Engineer: The target is a bacterial HPt domain-containing protein, with this sequence: MNFRKLAESQGLEEDEFLELVELFVETCASDLDRLQSAIARGDTQLAVQAAHSIKGASGNLGLHEIYEMAKSVEEKAREKSLEGATEAVKAMREKNDQLSESLRKLG

The starting design is a 75-residue minibinder: RRRKERIIRLLRRRGDSEVTRYFIRFLENYDGGDEDEAVADFRAALEADPDVPPSEVPRAVQILRIVLSMLPFDD

Folding the sequences together gives this model.
């Protein structure tokens, strides 16, 4: 992950971008926990809310892979479907863990 | 509330600029709502203040968009 180039694409200095990514890793993990809970309860409204938060934050940071998965979950949940959502949560969590590891290597 | 408090602590560590104070005031008063409208209001406030360098506005707005995206579950 080239954080400098990604920060530049968002119009940010690298240091401030990395602080926001660090915050994102924590909030994404929390939102994924909420999304997992929503799936377990069949609560599509909570799934919309959790997926929307992940989509917005990842999109604004340029984290495209997480963004696309969150967008898909949100769209399906708005239609009252949680099809594929468990698999999407697992994939997003794997990507978020990779992002966290990349940050750890930098500091 | 916890996410908001963490964000405010990060902003205070960056210094005590006019832009930072606008961020903190905005976040302390933000209770949800339309994110695009909130961003527009924040931009207008920065642009109206002669003590805020115009070159800082686009970066501050982008940071706010990112921060607001993380707040939906922060009471």
């Amino acid at each position: 992950m080239n954080f400098r180039k990604l920060a530049e694409s968002q119009g940010l200095e690298e240091d401030e971008f990395l602080e926001l990514v660090e915050l994102f890793v924590e909030t994404c993990a929390s939102d994924l926990d909420r999304l997992q809970s929503a799936i377990a309860r069949g609560d599509t409204q909570l799934a919309v809310q959790a997926a929307h938060s992940i989509k917005g934050a990842s999109g604004n940071l340029g984290l495209h892979e997480i963004y696309e998965m969150a967008k898909s979950v949100e769209e399906k949940a708005r239609e009252k479907s949680l099809e594929g959502a468990t698999e999407a949560v697992k994939a997003m969590r794997e990507k978020n863990d990779q992002l966290s590891e990349s940050l750890r290597k930098l500091g | 509330r916890r996410r908001k408090e963490r964000i405010i602590r990060l902003l205070r560590r960056r210094g005590d600029s006019e832009v930072t104070r606008y961020f903190i005031r905005f976040l302390e008063n933000y209770d949800g709502g339309d994110e695009d409208e909130a961003v527009a209001d924040f931009r207008a406030a920065l642009e109206a203040d002669p003590d805020v360098p115009p070159s800082e506005v686009p970066r501050a707005v982008q940071i706010l968009r990112i921060v607001l995206s993380m707040l939906p579950f922060d009471d």

Where does it sit on the target?

Analyst: On a mostly helical surface. All structures and binding effects here are computed predictions, not laboratory measurements. The binder's first helix lies along target E16, E19, L23, E26 and D31. Its fourth helix covers a hydrophobic patch around target L20 and the stretch from S53 to L61, and the following loop reaches target L46 and A50.

Engineer: The first variant is L11→W + A60→Y, in the binder's first and fourth helices. Neither original residue keeps steady contact with the target. Would the complex be more or less stable?

Analyst: More stable, by prediction, so this becomes the baseline on which changes are made. W11 rests against target E16 and L20, probably because its large ring spans a gap that leucine cannot. Y60 makes no lasting contact, though a contribution from it can't be excluded.

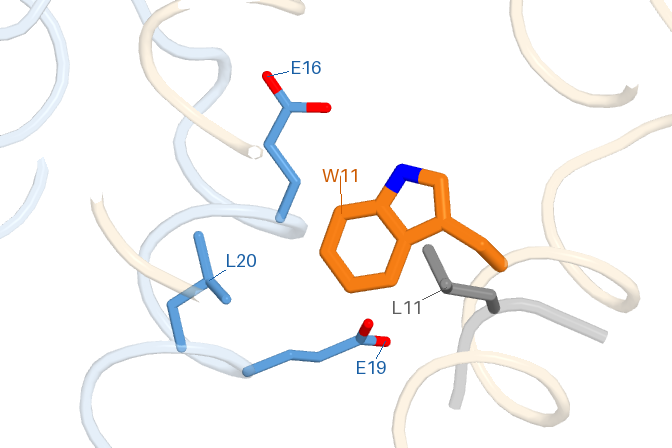
L11→W, with the old side chain gray, the new one orange, and target E16, E19 and L20 blue. The close-ups each come from a single predicted structure, whose polar contacts are dashed; some don't hold up in repeat predictions, and the text doesn't count them.

Engineer: Next is I66→V + P72→V, in the fourth helix. I66 touches target L20, N60 and L61, while P72 has no steady partner. True or false: the variant binds less well than the baseline.

Analyst: False; it is predicted to bind better, and both changes join the baseline. V66 keeps the same partners, and V72 meets target S53. Replacing proline may also make the helix end more regular.

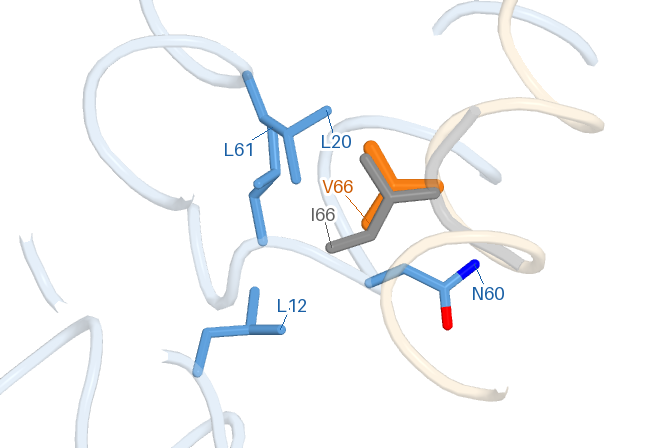
I66→V beside target L12, L20, N60 and L61.

Engineer: In the first helix, R6 touches target L23 and forms a salt bridge with E26. In the fourth, Q62 touches target L12 and hydrogen-bonds to the N60 backbone. Is binding lower or higher after R6→M + Q62→H?

Analyst: Much lower, in the prediction. H62 keeps those contacts and adds a hydrogen bond to target Q10. M6 lies against target L23 and E26 but has no charge, so the missing salt bridge is a plausible cause.

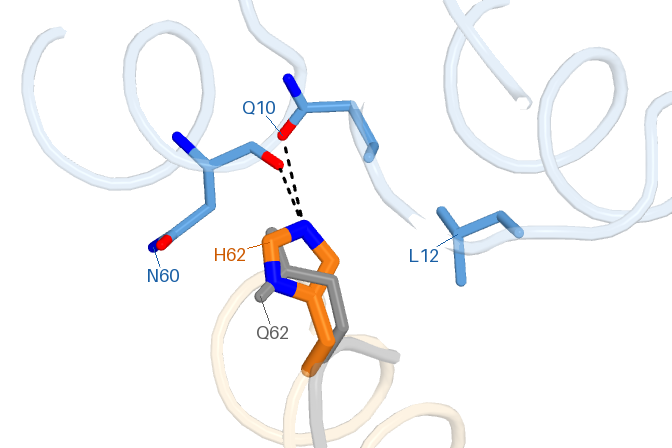
Q62→H with target Q10, L12 and N60.

Engineer: What's the verdict on R3→M + R14→V + E35→T? In the first helix, R3 touches target T27 and pairs with D31, close to the like-charged R34, while R14 forms salt bridges with target D15, E16 and E19. E35, in the third helix, grazes target H52.

Analyst: Unfavourable, with far weaker predicted binding. M3 rests on target L23 and T27, V14 touches only target E16, and T35 has no steady contact. Losing arginine at the acidic cluster probably hurts, even though binder R13 picks up target E19.

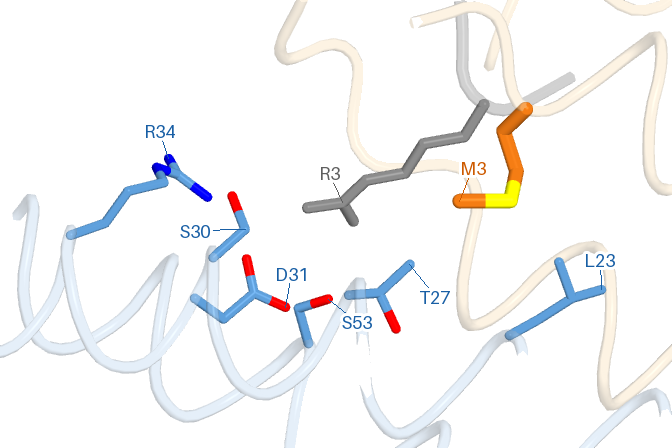
R3→M near target L23, T27, D31 and R34.

Engineer: F73, in the binder's last loop, nestles among target D31, R34, L46, Q49, A50 and S53, and R14 faces that acidic cluster. If the binder carried R14→N + F73→D, would binding get stronger?

Analyst: No, it is expected to weaken sharply. N14 only brushes target E19, and D73 only brushes target Q49. The binder seems to lose an anchor at each end of the site, one charged and one aromatic.

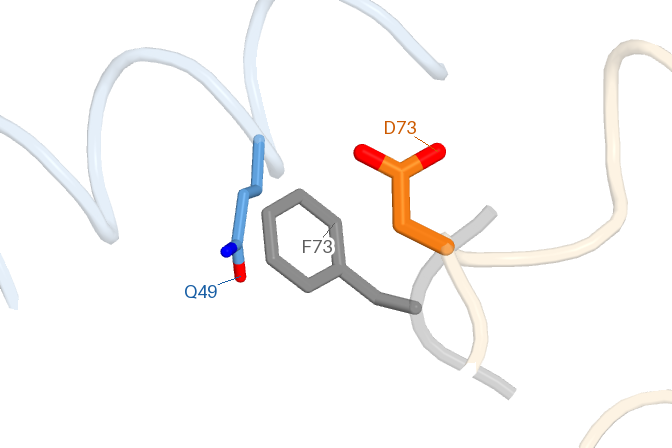
F73→D near target Q49, with the old binder laid onto the new pose.

Engineer: S69, in the fourth helix, sits against target G56 and A57, with its backbone hydrogen-bonded to target S53. E35 just reaches target H52. With E35→Q + S69→T, would the complex be more or less stable?

Analyst: Less stable, as modelled. Q35 has no steady partner, while T69 keeps serine's contacts and adds a hydrogen bond to the backbone of target A57. Binder R65 leaves target N60. Threonine's branch may fit poorly where the helices come so close, but the contacts don't settle it.

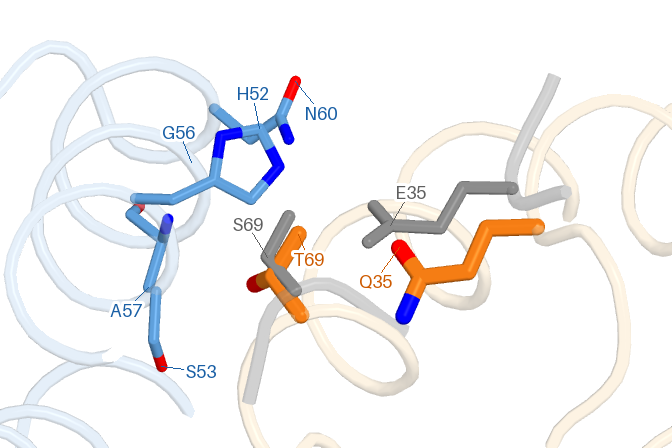
S69→T + E35→Q with target H52, S53, G56, A57 and N60.

Engineer: R14→H + S69→L alters the arginine at the acidic cluster and the serine over target G56 and A57. True or false: binding falls below the baseline's.

Analyst: True, predicted binding is far weaker. H14 touches target E16 and hydrogen-bonds to E19, but histidine is mostly neutral and the salt bridges disappear. L69 keeps serine's partners, yet binder M70 loses target A57 and binder F73 loses target S53, perhaps because leucine props the surfaces apart.

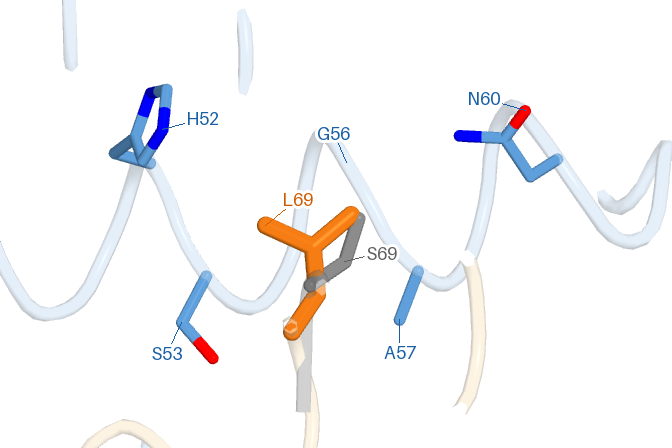
S69→L facing target H52, S53, G56, A57 and N60.

Engineer: Is binding lower or higher after R14→H + V66→M? R14 holds the acidic cluster, and V66 contacts target L20, N60 and L61.

Analyst: It is computed to be much lower. H14 hydrogen-bonds to target E16, and M66 extends its reach to target Q10 and L12, while binder Q62 loses its hold on that leucine. The lost salt bridges and crowding by methionine could both contribute.

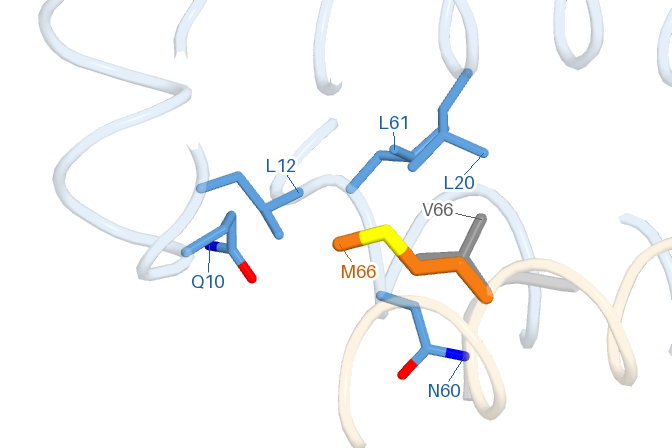
V66→M among target Q10, L12, L20, N60 and L61.

Engineer: What's the verdict on R3→S + R59→K + V67→F? R3 contacts target T27 and D31. In the fourth helix, R59 forms salt bridges with target E13 and E16, and V67 skims target L20.

Analyst: Strongly unfavourable for predicted binding, and the binder shifts position. F67 settles against target L20, but S3 has no steady contact and K59 touches target L12 instead of the glutamates. Keeping a positive charge does not guarantee keeping its salt bridges, possibly because the bulky ring moves the helix.

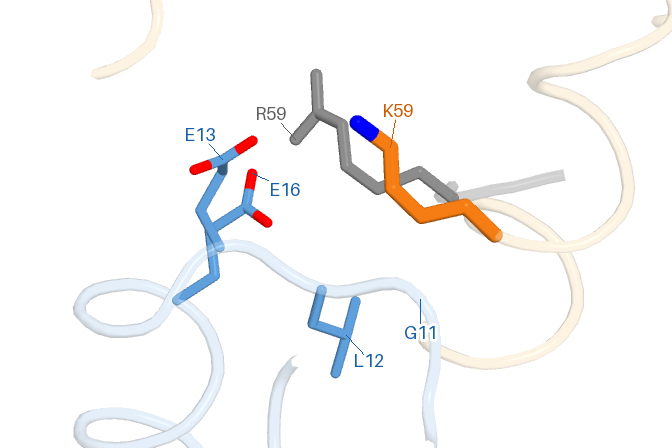
R59→K near target G11, L12, E13 and E16.

Engineer: If the binder carried E35→D + V66→A + F73→W, would binding get stronger? E35 grazes target H52, V66 covers target L20, N60 and L61, and F73 fills the site around target L46 and A50.

Analyst: No, the prediction is a large weakening. D35 has no lasting contact, and A66 scarcely reaches valine's partners. W73 hydrogen-bonds to the backbone of target Q49 but loses target D31 and S53. Alanine probably underfills its patch, and tryptophan may fit less neatly.

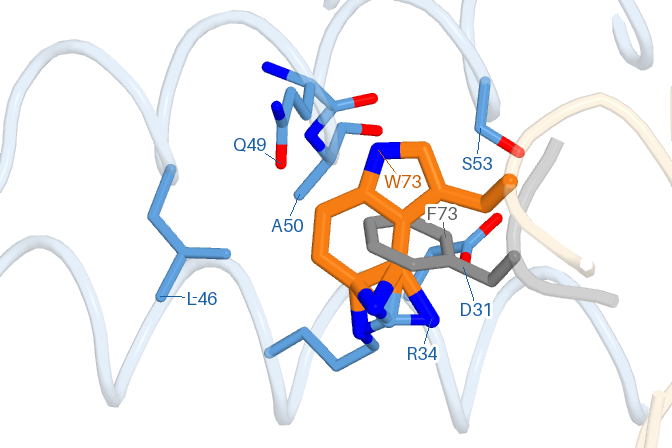
F73→W with target D31, R34, L46, Q49, A50 and S53.

Engineer: R6→E + F73→N replaces the partner of target E26 and the ring against target L46 and A50. Is that complex more or less stable?

Analyst: Far less stable, by prediction. E6 puts a negative charge beside target E26, where repulsion is likely. N73 makes hydrogen bonds with target R34 and Q49, but these probably cannot replace the ring's hydrophobic packing.

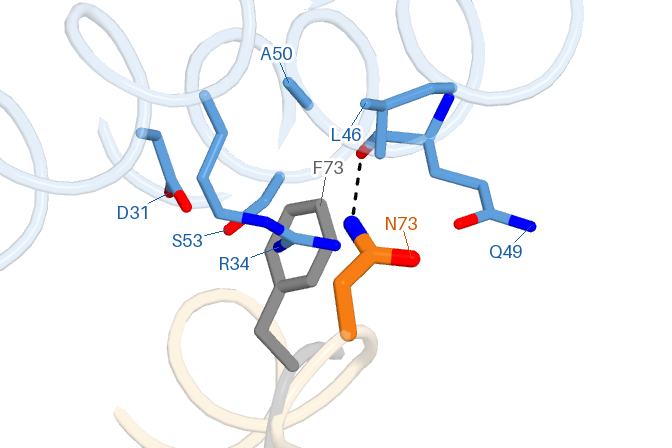
F73→N with target D31, R34, L46, Q49, A50 and S53.

Engineer: Now R3→M + I7→V + S69→A. R3 pairs with target D31 near R34, I7 in the first helix touches target L23, and S69 faces target G56 and A57. True or false: this binds less well than the baseline.

Analyst: False; predicted binding improves, and this becomes the baseline. M3 lies on target L23, which V7 now only grazes, and binder L10 gains target E19 and L23. A69 keeps serine's contacts. Alanine favours helices and suits a tight space, while methionine may relieve repulsion from target R34. R3→M also appears in a much weaker variant, so it is no guarantee of a gain.

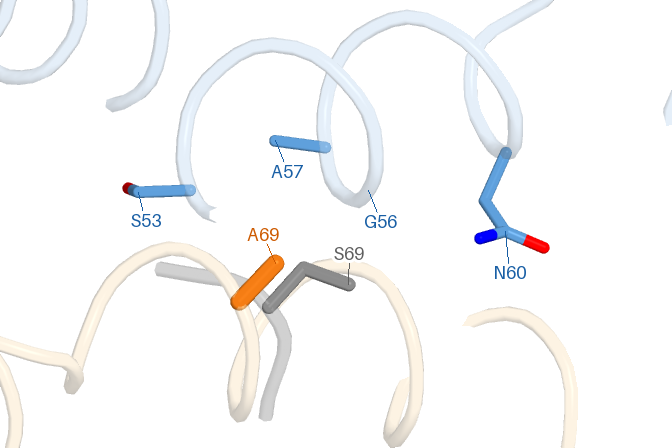
S69→A against target S53, G56, A57 and N60.

Engineer: In this baseline, R6 pairs with target E26, and L10, a helical turn along, touches target E19 and L23. Is binding lower or higher after R6→M + L10→A?

Analyst: Much lower, as modelled. M6 only skims target L23, E26 and T27, and A10 has no steady contact. The likely cost is that the first helix gives up both charge pairing and packing.

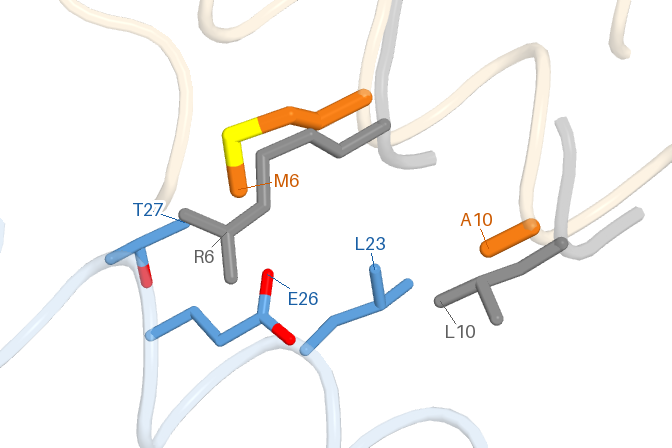
R6→M + L10→A near target L23, E26 and T27, with the old binder laid onto the new pose.

Engineer: What's the verdict on M3→N + A69→S + F73→Y? M3 touches target L23, A69 meets target S53, G56 and A57, and F73 occupies the site around target L46.

Analyst: Unfavourable, with a large predicted loss. N3 keeps target L23 and hydrogen-bonds to T27, but S69 lacks the backbone bond to target S53, and Y73 has no steady contact at all. Tyrosine's hydroxyl may be hard to accommodate where phenylalanine sits.

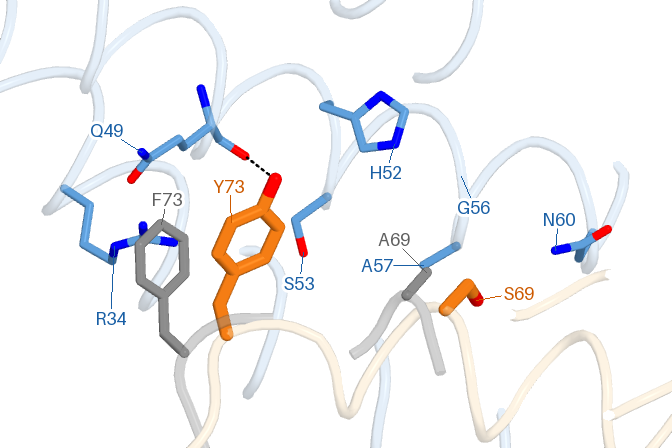
F73→Y + A69→S near target R34, Q49, S53, G56 and A57.

Engineer: If the binder carried R6→V + A69→L, would binding get stronger? R6 pairs with target E26, and A69 lies over target G56 and A57.

Analyst: No, it is predicted to weaken. V6 loses the salt bridge and just brushes target L23. L69 keeps alanine's contacts and adds target H52, so the loss may owe more to the missing arginine, though leucine's bulk could matter too.

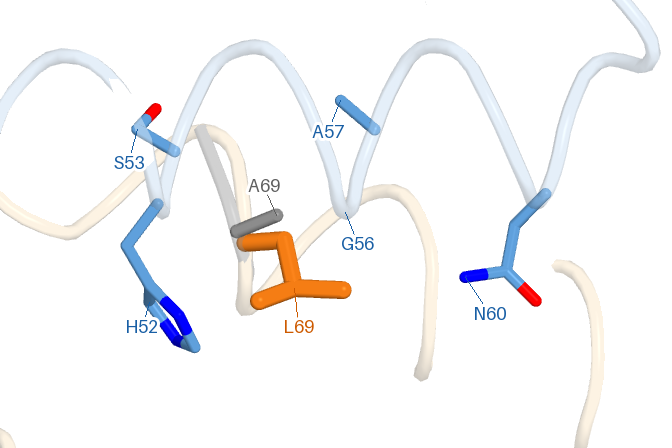
A69→L beside target H52, S53, G56, A57 and N60.

Engineer: M3 rests on target L23, and V57, in the binder's fourth helix, has no steady contact. With M3→N + V57→T, would the complex be more or less stable?

Analyst: About equally stable in the prediction, so the baseline stays. N3 again touches target L23 and hydrogen-bonds to T27, while T57 gains no partner. This suggests that the earlier loss involving M3→N comes mainly from its companion changes.

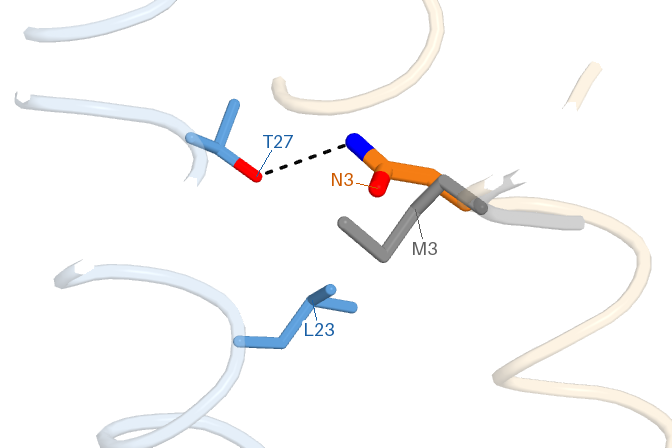
M3→N with target L23 and T27.

Engineer: Which design comes out best overall?

Analyst: The one carrying R3→M + I7→V + L11→W + A60→Y + I66→V + S69→A + P72→V. It is predicted to bind far better than the start, and its interface is modelled with confidence. Its sequence is: RRMKERVIRLWRRRGDSEVTRYFIRFLENYDGGDEDEAVADFRAALEADPDVPPSEVPRYVQILRVVLAMLVFDD

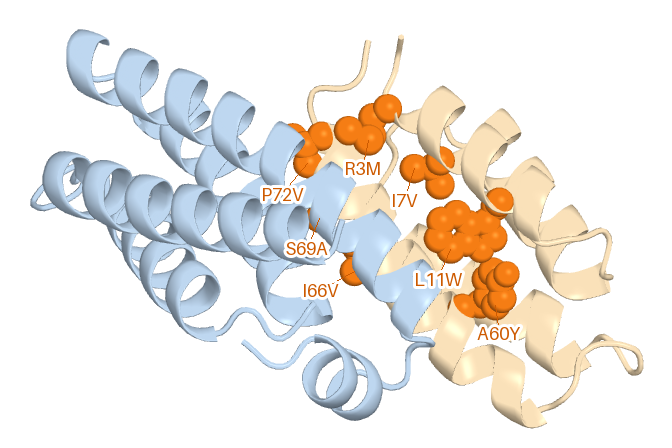
The final complex, with the target pale blue, the binder pale orange and side chains that differ from the start as orange spheres.

Engineer: So what does this target want from a binder?

Analyst: Every variant combines changes, so individual preferences are inferred. The predictions favour a hydrophobic centre bordered by positive charge. At the border, they favour arginines at binder position 6 for target E26, at 14 for target D15, E16 and E19, and at 59 for target E16.

In the centre, binder L10, W11, I63, V66 and M70 cover the surface around target L20 and L23, with valine looking the best size tried at 66. Binder position 69 seems to suit a small residue, such as alanine, opposite target G56 and A57. Position 73 favours phenylalanine against target L46 and A50, whereas binder position 3 appears more tolerant.

The predictions argue against removing those arginines, placing an acid beside target E26, enlarging binder position 69, or exchanging binder F73 for a polar residue or a larger ring. Added hydrogen bonds repeatedly fail to make up for lost salt bridges or hydrophobic packing in these models.